# Editing a nanobody against a GNAT family acetyltransferase

The target is a GNAT family acetyltransferase from Lachnospiraceae, possibly a single domain of the protein. Its site is a largely helical, acidic surface bordered by a short strand and the N-terminus.

Target sequence: MIQRDDILSMEFLKKTEFTGSHQGMRYRLESVSREEGKVLLATVWPEPFNFVTTPEEKKQREEFTFDEDGVTDAVAWMNDRLFEDREQWQDSRRNWDQCLHLEV

Starting nanobody (the binder): QVQLVESGGGSAQPGGSLRLSCAVSGSISSIANPGWFRQAPGKQRELVARIYSGSGITNYADSVKGRFTISRDNGWNTVYLQSNSLKPEDSAVYYCNVLQRAEGSYEIEDYWGQGTQVTVSS

A model of the two together, with the target as the first chain:
Amino acid sequence: MIQRDDILSMEFLKKTEFTGSHQGMRYRLESVSREEGKVLLATVWPEPFNFVTTPEEKKQREEFTFDEDGVTDAVAWMNDRLFEDREQWQDSRRNWDQCLHLEV
Amino acid sequence: QVQLVESGGGSAQPGGSLRLSCAVSGSISSIANPGWFRQAPGKQRELVARIYSGSGITNYADSVKGRFTISRDNGWNTVYLQSNSLKPEDSAVYYCNVLQRAEGSYEIEDYWGQGTQVTVSS
Repeated sequence: MIQRDDILSMEFLKKTEFTGSHQGMRYRLESVSREEGKVLLATVWPEPFNFVTTPEEKKQREEFTFDEDGVTDAVAWMNDRLFEDREQWQDSRRNWDQCLHLEV
Repeated sequence: QVQLVESGGGSAQPGGSLRLSCAVSGSISSIANPGWFRQAPGKQRELVARIYSGSGITNYADSVKGRFTISRDNGWNTVYLQSNSLKPEDSAVYYCNVLQRAEGSYEIEDYWGQGTQVTVSS
């Protein structure tokens, strides 16, 4: 399970994005400016590719408040995605292993 | 310490409705993100619905969207799942879940009820 302690403080999230991985799921947290103020944008996608190379249709996103309550929400949301779409994340890891063997 | 007690389970006919309740008691300060999960025999536990309390967002499993509604009372003493248009596939033990952030820490604890059985006849 992803924990809040795995993630940077709010002060660092104001200035930089944070990326991690857990059990076949990659995740990114970043601040985004909206007309109403900053929001916390969470994105999840399957391994093994980074954020830039992953097609947009494989990304799932949700916006949360830009505060500690919002980070708590984002952690819960990412863990819920991990459990809800478990088949997708497991298939991604298998395909990655097969791709590594084939593309050598 | 937080205790969760589910109620409102039972038998229903296809197309029927049940309202599940989760009574939350104990040290309920800093509880958040109430959710409902379910587990059918021989299957993994799956998310049914969750409220993301800081942002006010609600999420549902695709299999229950438009049929189930999660809600809570203002005091966070009770979490509800209104389950309409029930199908045999909805038969499972339903569990209530909440998160609690420990005061003065970033550590998050999750709490689970003992579950309530929902059975929808075929």

Numbering is sequential along each chain and follows no antibody scheme. All structures and outcomes here are computed predictions, not measurements.

At the start, the binder's CDR2 loop lies against target Phe64 and the helix carrying Asp73, Ala76, Trp77 and Asp80. In CDR3, Arg101 reaches target Asp69 and Thr72, while Tyr106 meets target Arg4. Each mutant is built on and compared with the template, the best design so far.

## 1. Mutant E107Y

The predicted call on E107Y is better. Glu107 in CDR3 has no lasting contact with the target, whereas tyrosine rests against target Gln3. Binder Ile108 also gains contact with target Arg4 and Val75, and binder Leu99 with target Ala76. Replacing a negative charge with a ring may help the loop settle on this acidic protein. The mutant becomes the template.

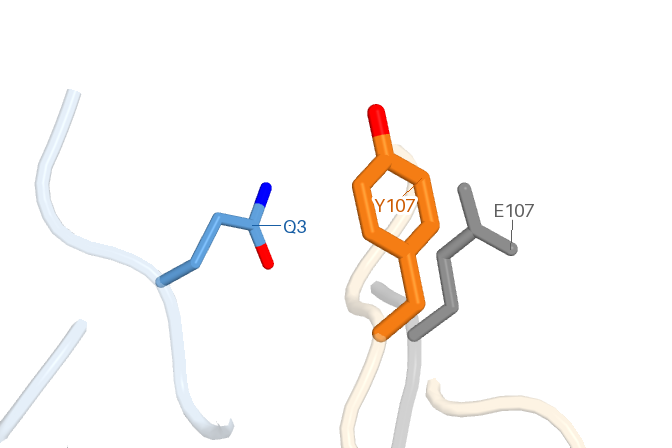
E107Y beside target Gln3, with the old side chain gray, the new one orange and target residues blue. The close-ups each come from a single predicted structure, whose polar contacts are dashed; the text goes by what most predictions agree on, which may be fewer bonds.

## 2. Mutant L99Q+I108A

Engineered into the template, L99Q+I108A is predicted to loosen binding. In CDR3, Gln99 only grazes target Ala76, which leucine covers, and Ala108 gives up isoleucine's contacts with target Gln3, Arg4 and Val75. Both edits remove nonpolar surface, a plausible cause, but their shares cannot be separated here. The template stays.

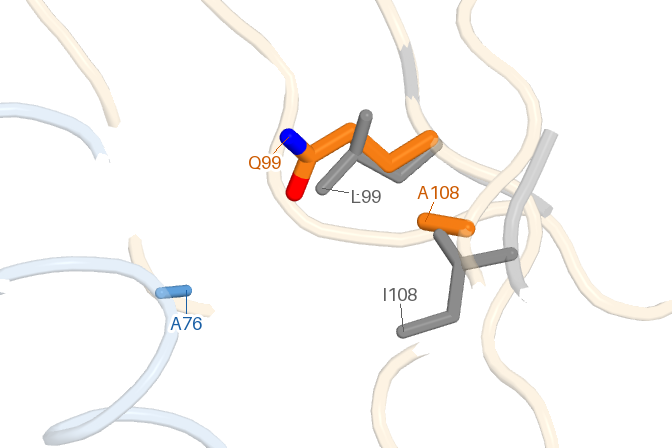
L99Q+I108A with target Ala76, the old binder laid onto the new pose.

## 3. Mutant Y52F+S53G

What Y52F+S53G does to predicted binding is strengthen it. In CDR2, Phe52 keeps the ring's contacts with target Phe64, Asp73, Ala76 and Trp77 but lacks tyrosine's hydrogen bond to Asp80. Position 53 loses its backbone hydrogen bond to target Asp73, while binder Ile31 gains contact with target Asp69 and Ile108 with target Met1. A closer overall fit may outweigh the lost bonds. Both edits enter the template.

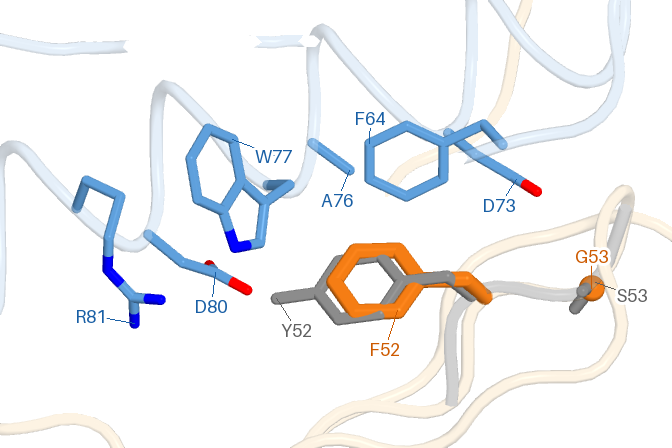
Y52F+S53G with target Phe64, Asp73, Ala76, Trp77 and Asp80.

## 4. Mutant I31K+I108A

Applied to the template, I31K+I108A strongly disfavors binding in the prediction. Lys31 in CDR1 adds a salt bridge to target Asp69, but Ala108 lets go of target Met1, Gln3 and Arg4. Binder Gly54 also loses its hydrogen bond to target Asp73. Whatever the new charge pair offers, it does not rescue the combination, which is dropped.

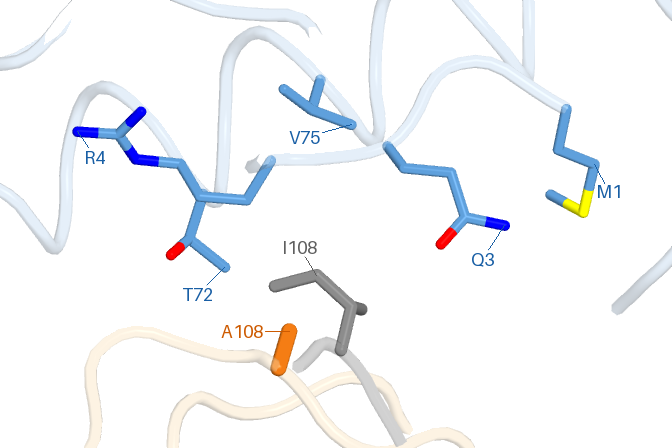
The I108A edit with target Met1, Gln3, Arg4, Thr72 and Val75.

## 5. Mutant N33W+F52Y+I57L

N33W+F52Y+I57L seems to hurt predicted binding badly. Trp33 in CDR1 keeps target Ala76 and adds Thr72 and Asp73, and Leu57 retains isoleucine's partners, target Glu62 and Phe64. Tyr52 regains the bond to target Asp80 but leaves Phe64, and binder Ser55 loses target Phe64 and Thr65. The added bulk may push CDR2 off the target's strand, though no single edit can be blamed. The template is unchanged.

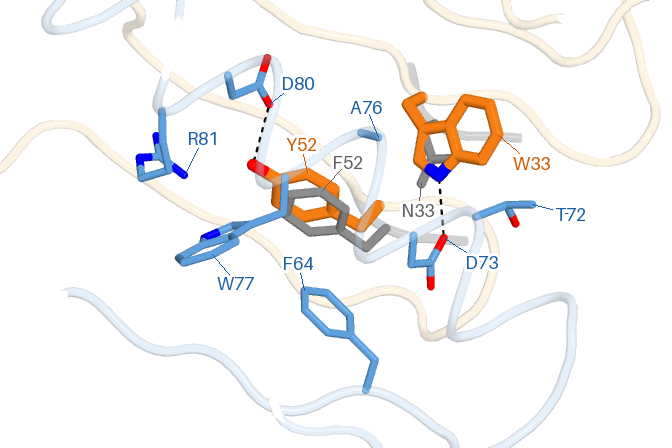
N33W and F52Y with target Phe64, Thr72, Asp73, Ala76, Trp77 and Asp80.

## 6. Mutant I108A+D110Y

For I108A+D110Y, the predicted call is much worse. In CDR3, Asp110 touches target Met1, and tyrosine extends this to Asn79, Asp80 and Phe83. Ala108, however, keeps only its backbone hydrogen bond to target Gln3, and binder Arg101 loses target Asp69 and Thr72. New contacts at one end of the loop apparently cannot offset losses along the rest. Neither edit is kept.

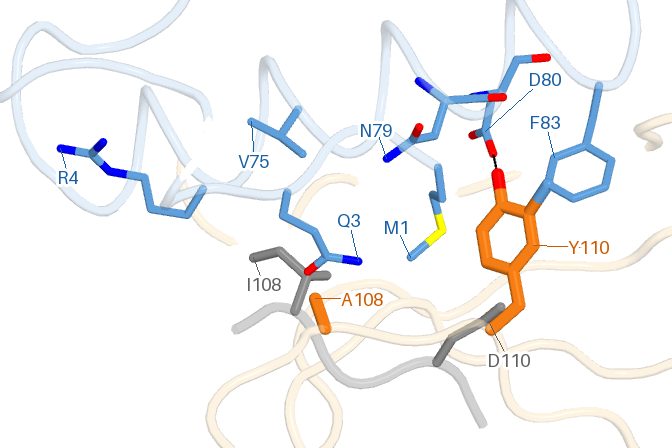
I108A+D110Y with target Met1, Gln3, Arg4, Asn79, Asp80 and Phe83.

## 7. Mutant I108A

Introduced alone, I108A is predicted to loosen binding sharply. The mutant cannot be placed reliably on the target, so its contacts are unknown. Isoleucine fits against target Met1, Gln3 and Arg4, and a methyl group is probably too small to anchor CDR3 there. This edit could account for much of the loss in mutants 2, 4 and 6. Ile108 stays.

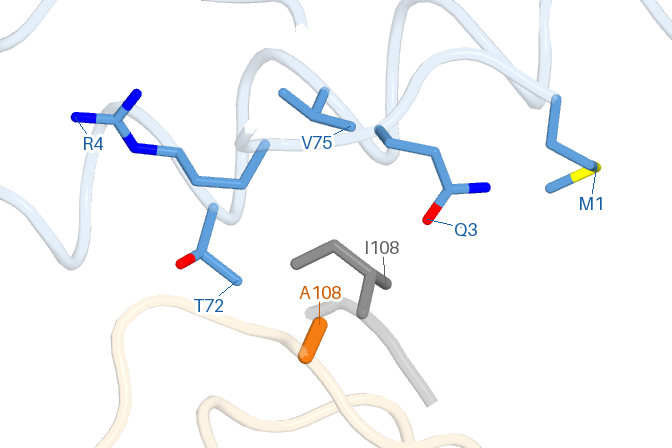
I108A with target Met1, Gln3, Arg4, Thr72 and Val75.

## 8. Mutant F52L

The expected effect of F52L is to weaken binding greatly. Again, no trustworthy arrangement of the complex emerges. Leucine is nonpolar too, so hydrophobicity alone seems insufficient: the hollow among target Phe64, Asp73, Ala76 and Trp77 probably needs a broad, flat ring. The template keeps Phe52.

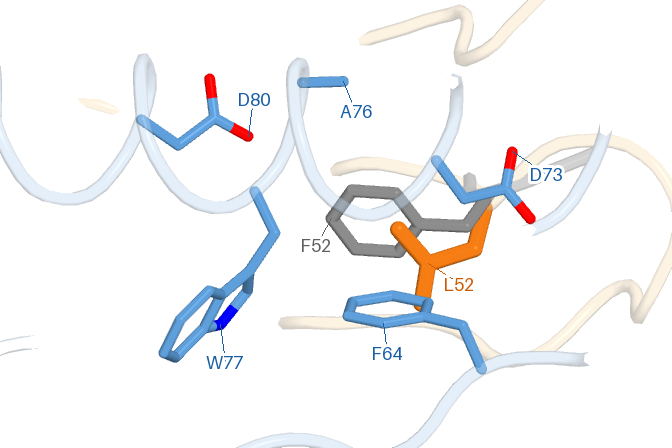
F52L laid onto the earlier design's pose, with target Phe64, Asp73, Ala76, Trp77 and Asp80.

## 9. Mutant I108Y

Applied to the template, I108Y is predicted to disfavor binding. Tyrosine keeps target Gln3 and Arg4, leaves Met1, and reaches Val75 and Thr72, hydrogen bonding to the latter. Binder Arg101 meanwhile loses its bonds to target Thr72 and Asp69, suggesting that the ring displaces it. With alanine apparently too small and tyrosine too large, isoleucine remains.

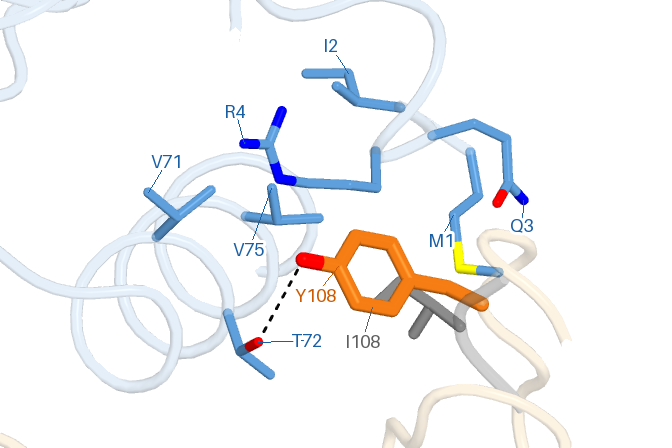
I108Y with target Met1, Gln3, Arg4, Thr72 and Val75.

## 10. Mutant F52Y+Y106I

F52Y+Y106I appears to hurt modelled binding. Tyr52 keeps the ring's contacts and adds the hydrogen bond to target Asp80, while Ile106 in CDR3 touches target Arg4 and Asp5, as tyrosine does. Binder Ile108 trades some contact with target Gln3 for Val75. These small shifts do not clearly explain the loss, and the template stands.

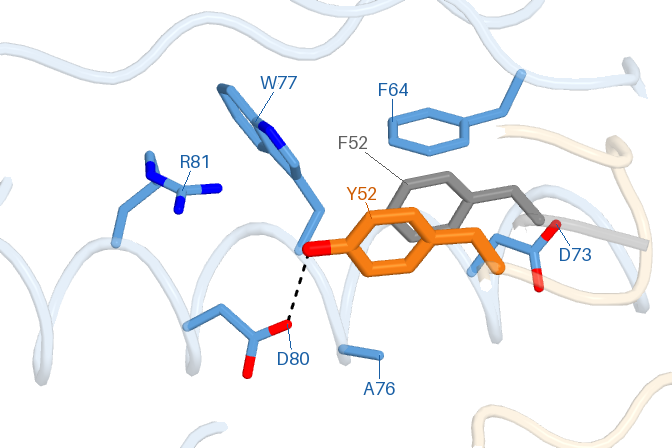
The F52Y edit with target Phe64, Asp73, Ala76, Trp77 and Asp80.

## 11. Mutant Y107K

The predicted call on Y107K is no real difference. Lysine only brushes target Gln3, so tyrosine's contact there seems dispensable. The gain in mutant 1 may therefore owe more to removing glutamate than to adding a ring. Tyr107 is retained.

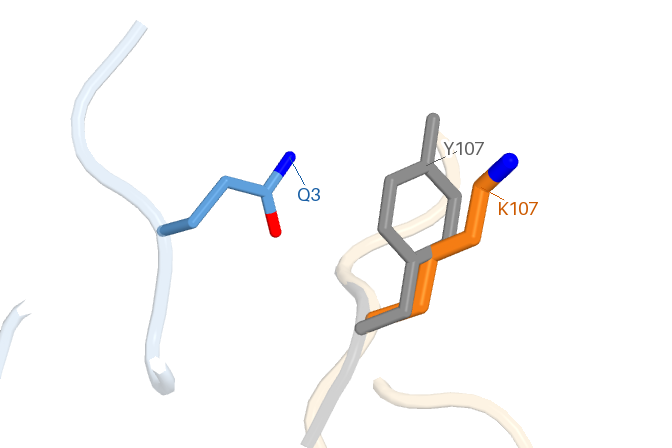
Y107K beside target Gln3.

## 12. Mutant G53S

Engineered into the template, G53S loosens predicted binding. Neither residue makes much contact with target Asp73, but with serine, binder Ile31 leaves target Asp69 and Ile108 shifts from target Gln3 toward Val75. Glycine may permit a CDR2 backbone shape that seats the other loops better. This reversal suggests that S53G contributes to the gain in mutant 3, and Gly53 stays.

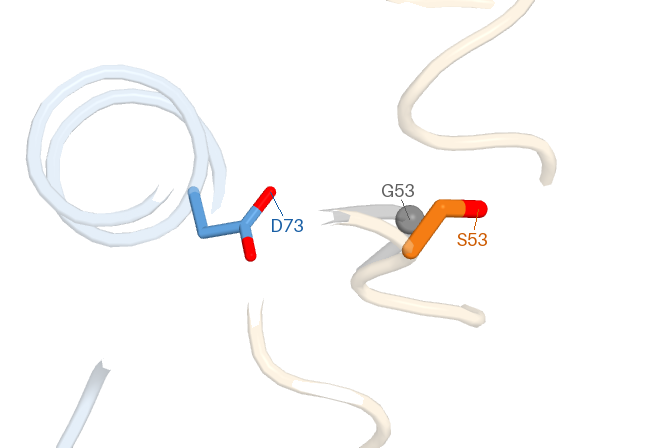
G53S beside target Asp73.

## 13. Mutant F52N+G53K+G54R

What F52N+G53K+G54R does to computed binding is weaken it severely. No dependable pose is found. The edits remove the CDR2 ring and replace both glycines, including Gly54, whose backbone bonds to target Asp73. Positive charge might seem suited to an acidic site, but it evidently cannot make up for these changes in shape. All are discarded.

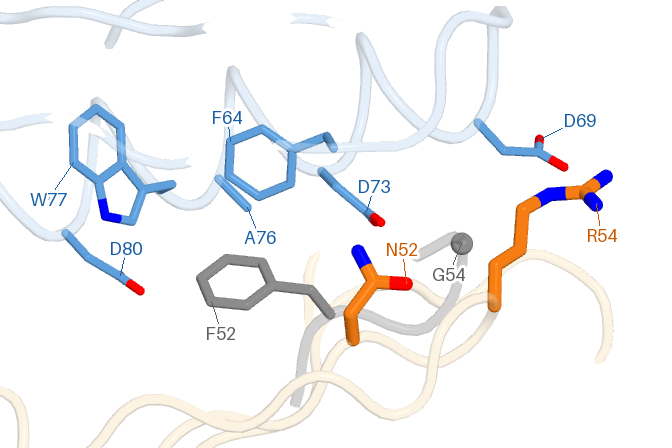
F52N and G54R laid onto the earlier design's pose, with target Phe64, Asp69, Asp73, Trp77 and Asp80.

## 14. Mutant I31R+F52Y+R101M

In the template, I31R+F52Y+R101M is expected to disfavor binding. Arg31 adds a salt bridge to target Asp69, and Tyr52 bonds to target Asp80. Met101 gives up arginine's bonds to target Asp69 and Thr72 and lies against target Arg4, which binder Ile108 leaves. A bridge from CDR1 may be a poor substitute for one that holds CDR3, although the edits are not separated. The template stays.

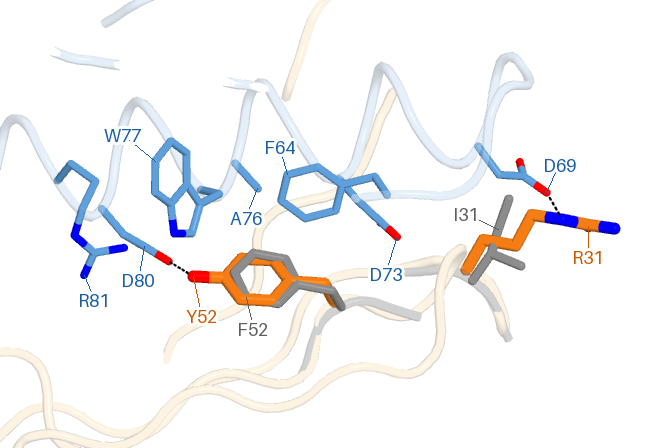
I31R and F52Y with target Phe64, Asp69, Asp73, Trp77 and Asp80.

## 15. Mutant Y106V

Y106V seems to hurt binding, as predicted here. Valine touches target Arg4 and Asp5 just as tyrosine does, so the partners alone do not explain the result. A ring probably covers more of the arginine's side chain than a small branched group can, which would also fit Ile106 in mutant 10. Tyr106 remains.

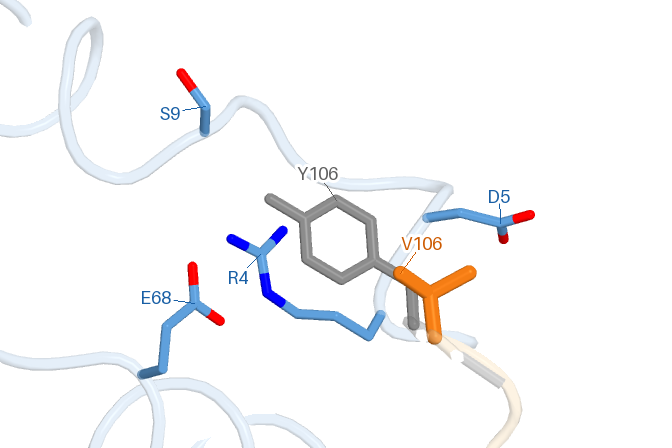
Y106V with target Arg4, Asp5, Ser9 and Glu68.

## 16. Mutant F52H+L99S+Y107F

For F52H+L99S+Y107F, the predicted call is worse. His52 keeps the ring's partners and adds a hydrogen bond to the backbone of target Asp73, while Phe107 still meets target Gln3. Ser99 loses leucine's contact with target Met1 and hardly reaches Ala76. Greater polarity at 52 or 99 is a plausible cause, since position 107 tolerates even lysine. None of the edits is adopted.

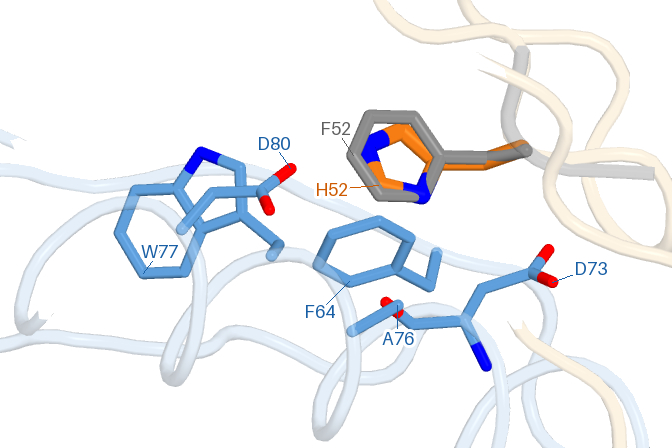
The F52H edit with target Phe64, Asp73, Ala76, Trp77 and Asp80.

## 17. Mutant I31K+N59W+D110N

Engineered into the template, I31K+N59W+D110N is predicted to tighten binding. Lys31 rests on target Asp69 as isoleucine does, this time without a salt bridge. In CDR2, Trp59 lies against target Arg81, which asparagine scarcely reaches, while Asn110 largely withdraws from target Met1. Binder Asn33 regains a hydrogen bond to target Asp73, and framework Leu47 gains contact with target Glu84. The larger ring and the more positive net charge could both help, but neither is isolated. This mutant becomes the template.

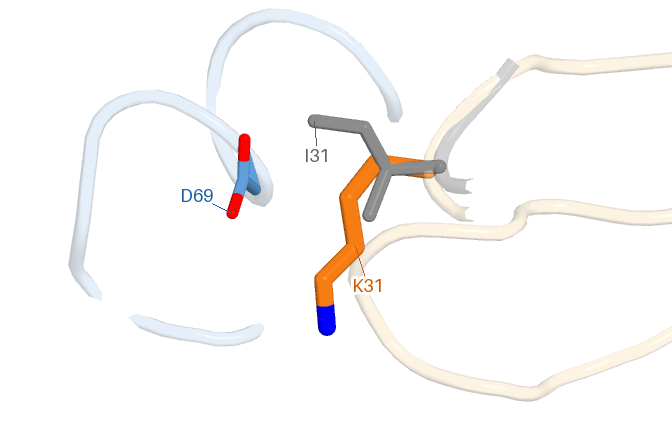
The I31K edit beside target Asp69.

## 18. Mutant Y106W

What Y106W does to predicted binding is leave it about as is. Tryptophan keeps target Arg4 and Asp5 and reaches Ser9, but loses Glu68, to which tyrosine hydrogen bonds in this template. The exchange appears even, consistent with a preference for a large ring at 106. The template is kept.

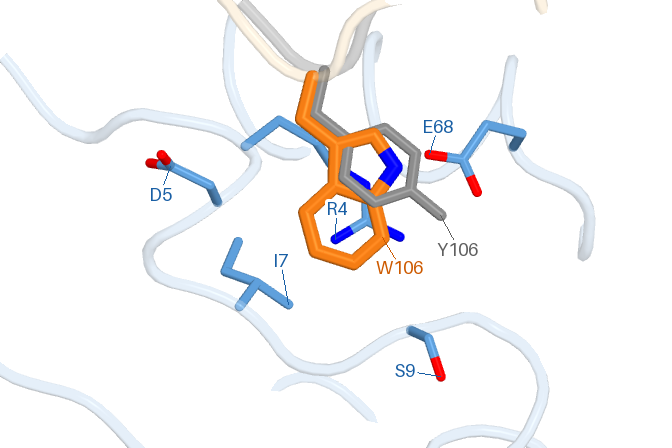
Y106W with target Arg4, Asp5, Ser9 and Glu68.

## The resulting design

The best design overall is mutant 17, carrying I31K+Y52F+S53G+N59W+E107Y+D110N. It is predicted to bind far better than the starting nanobody, with a confidently modelled interface.

Final sequence: QVQLVESGGGSAQPGGSLRLSCAVSGSISSKANPGWFRQAPGKQRELVARIFGGSGITWYADSVKGRFTISRDNGWNTVYLQSNSLKPEDSAVYYCNVLQRAEGSYYIENYWGQGTQVTVSS

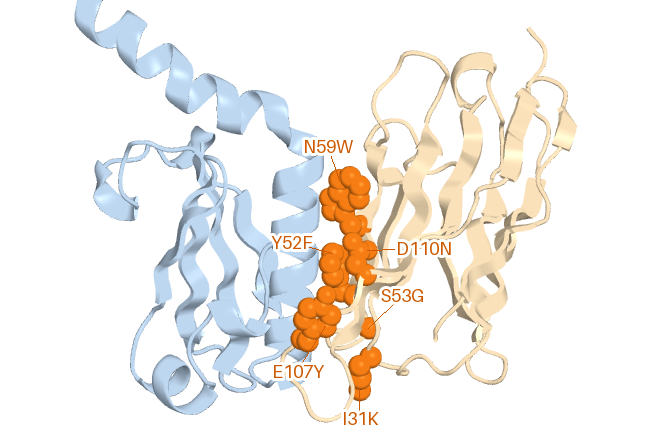
The whole final complex, with the target pale blue, the binder pale orange and side chains that differ from the start as orange spheres.

## What the target wants

The predictions favor two well-fitted nonpolar anchors on the binder: Phe52 among target Phe64, Ala76 and Trp77, and Ile108 against target Met1, Gln3 and Arg4. They also favor glycine at binder position 53 and a large aromatic at 106, while 107 accepts tyrosine or lysine in place of glutamate.

Around these anchors, the favored design meets the target's acidic residues with binder Arg50 at Asp80, Arg101 at Asp69, and Asn33, Gly54 and Ser55 at Asp73. Binder Leu99 covers target Ala76, and Lys31, Trp59 and Asn110 are supported only as a group.

The predictions argue against shrinking either anchor, putting tyrosine at 108, or placing a small branched residue at 106. Less certainly, they discourage polar residues at 99, bulk at 33 and loss of Arg101. Above all, they do not favor an extra hydrogen bond or salt bridge that comes at the expense of the existing fit.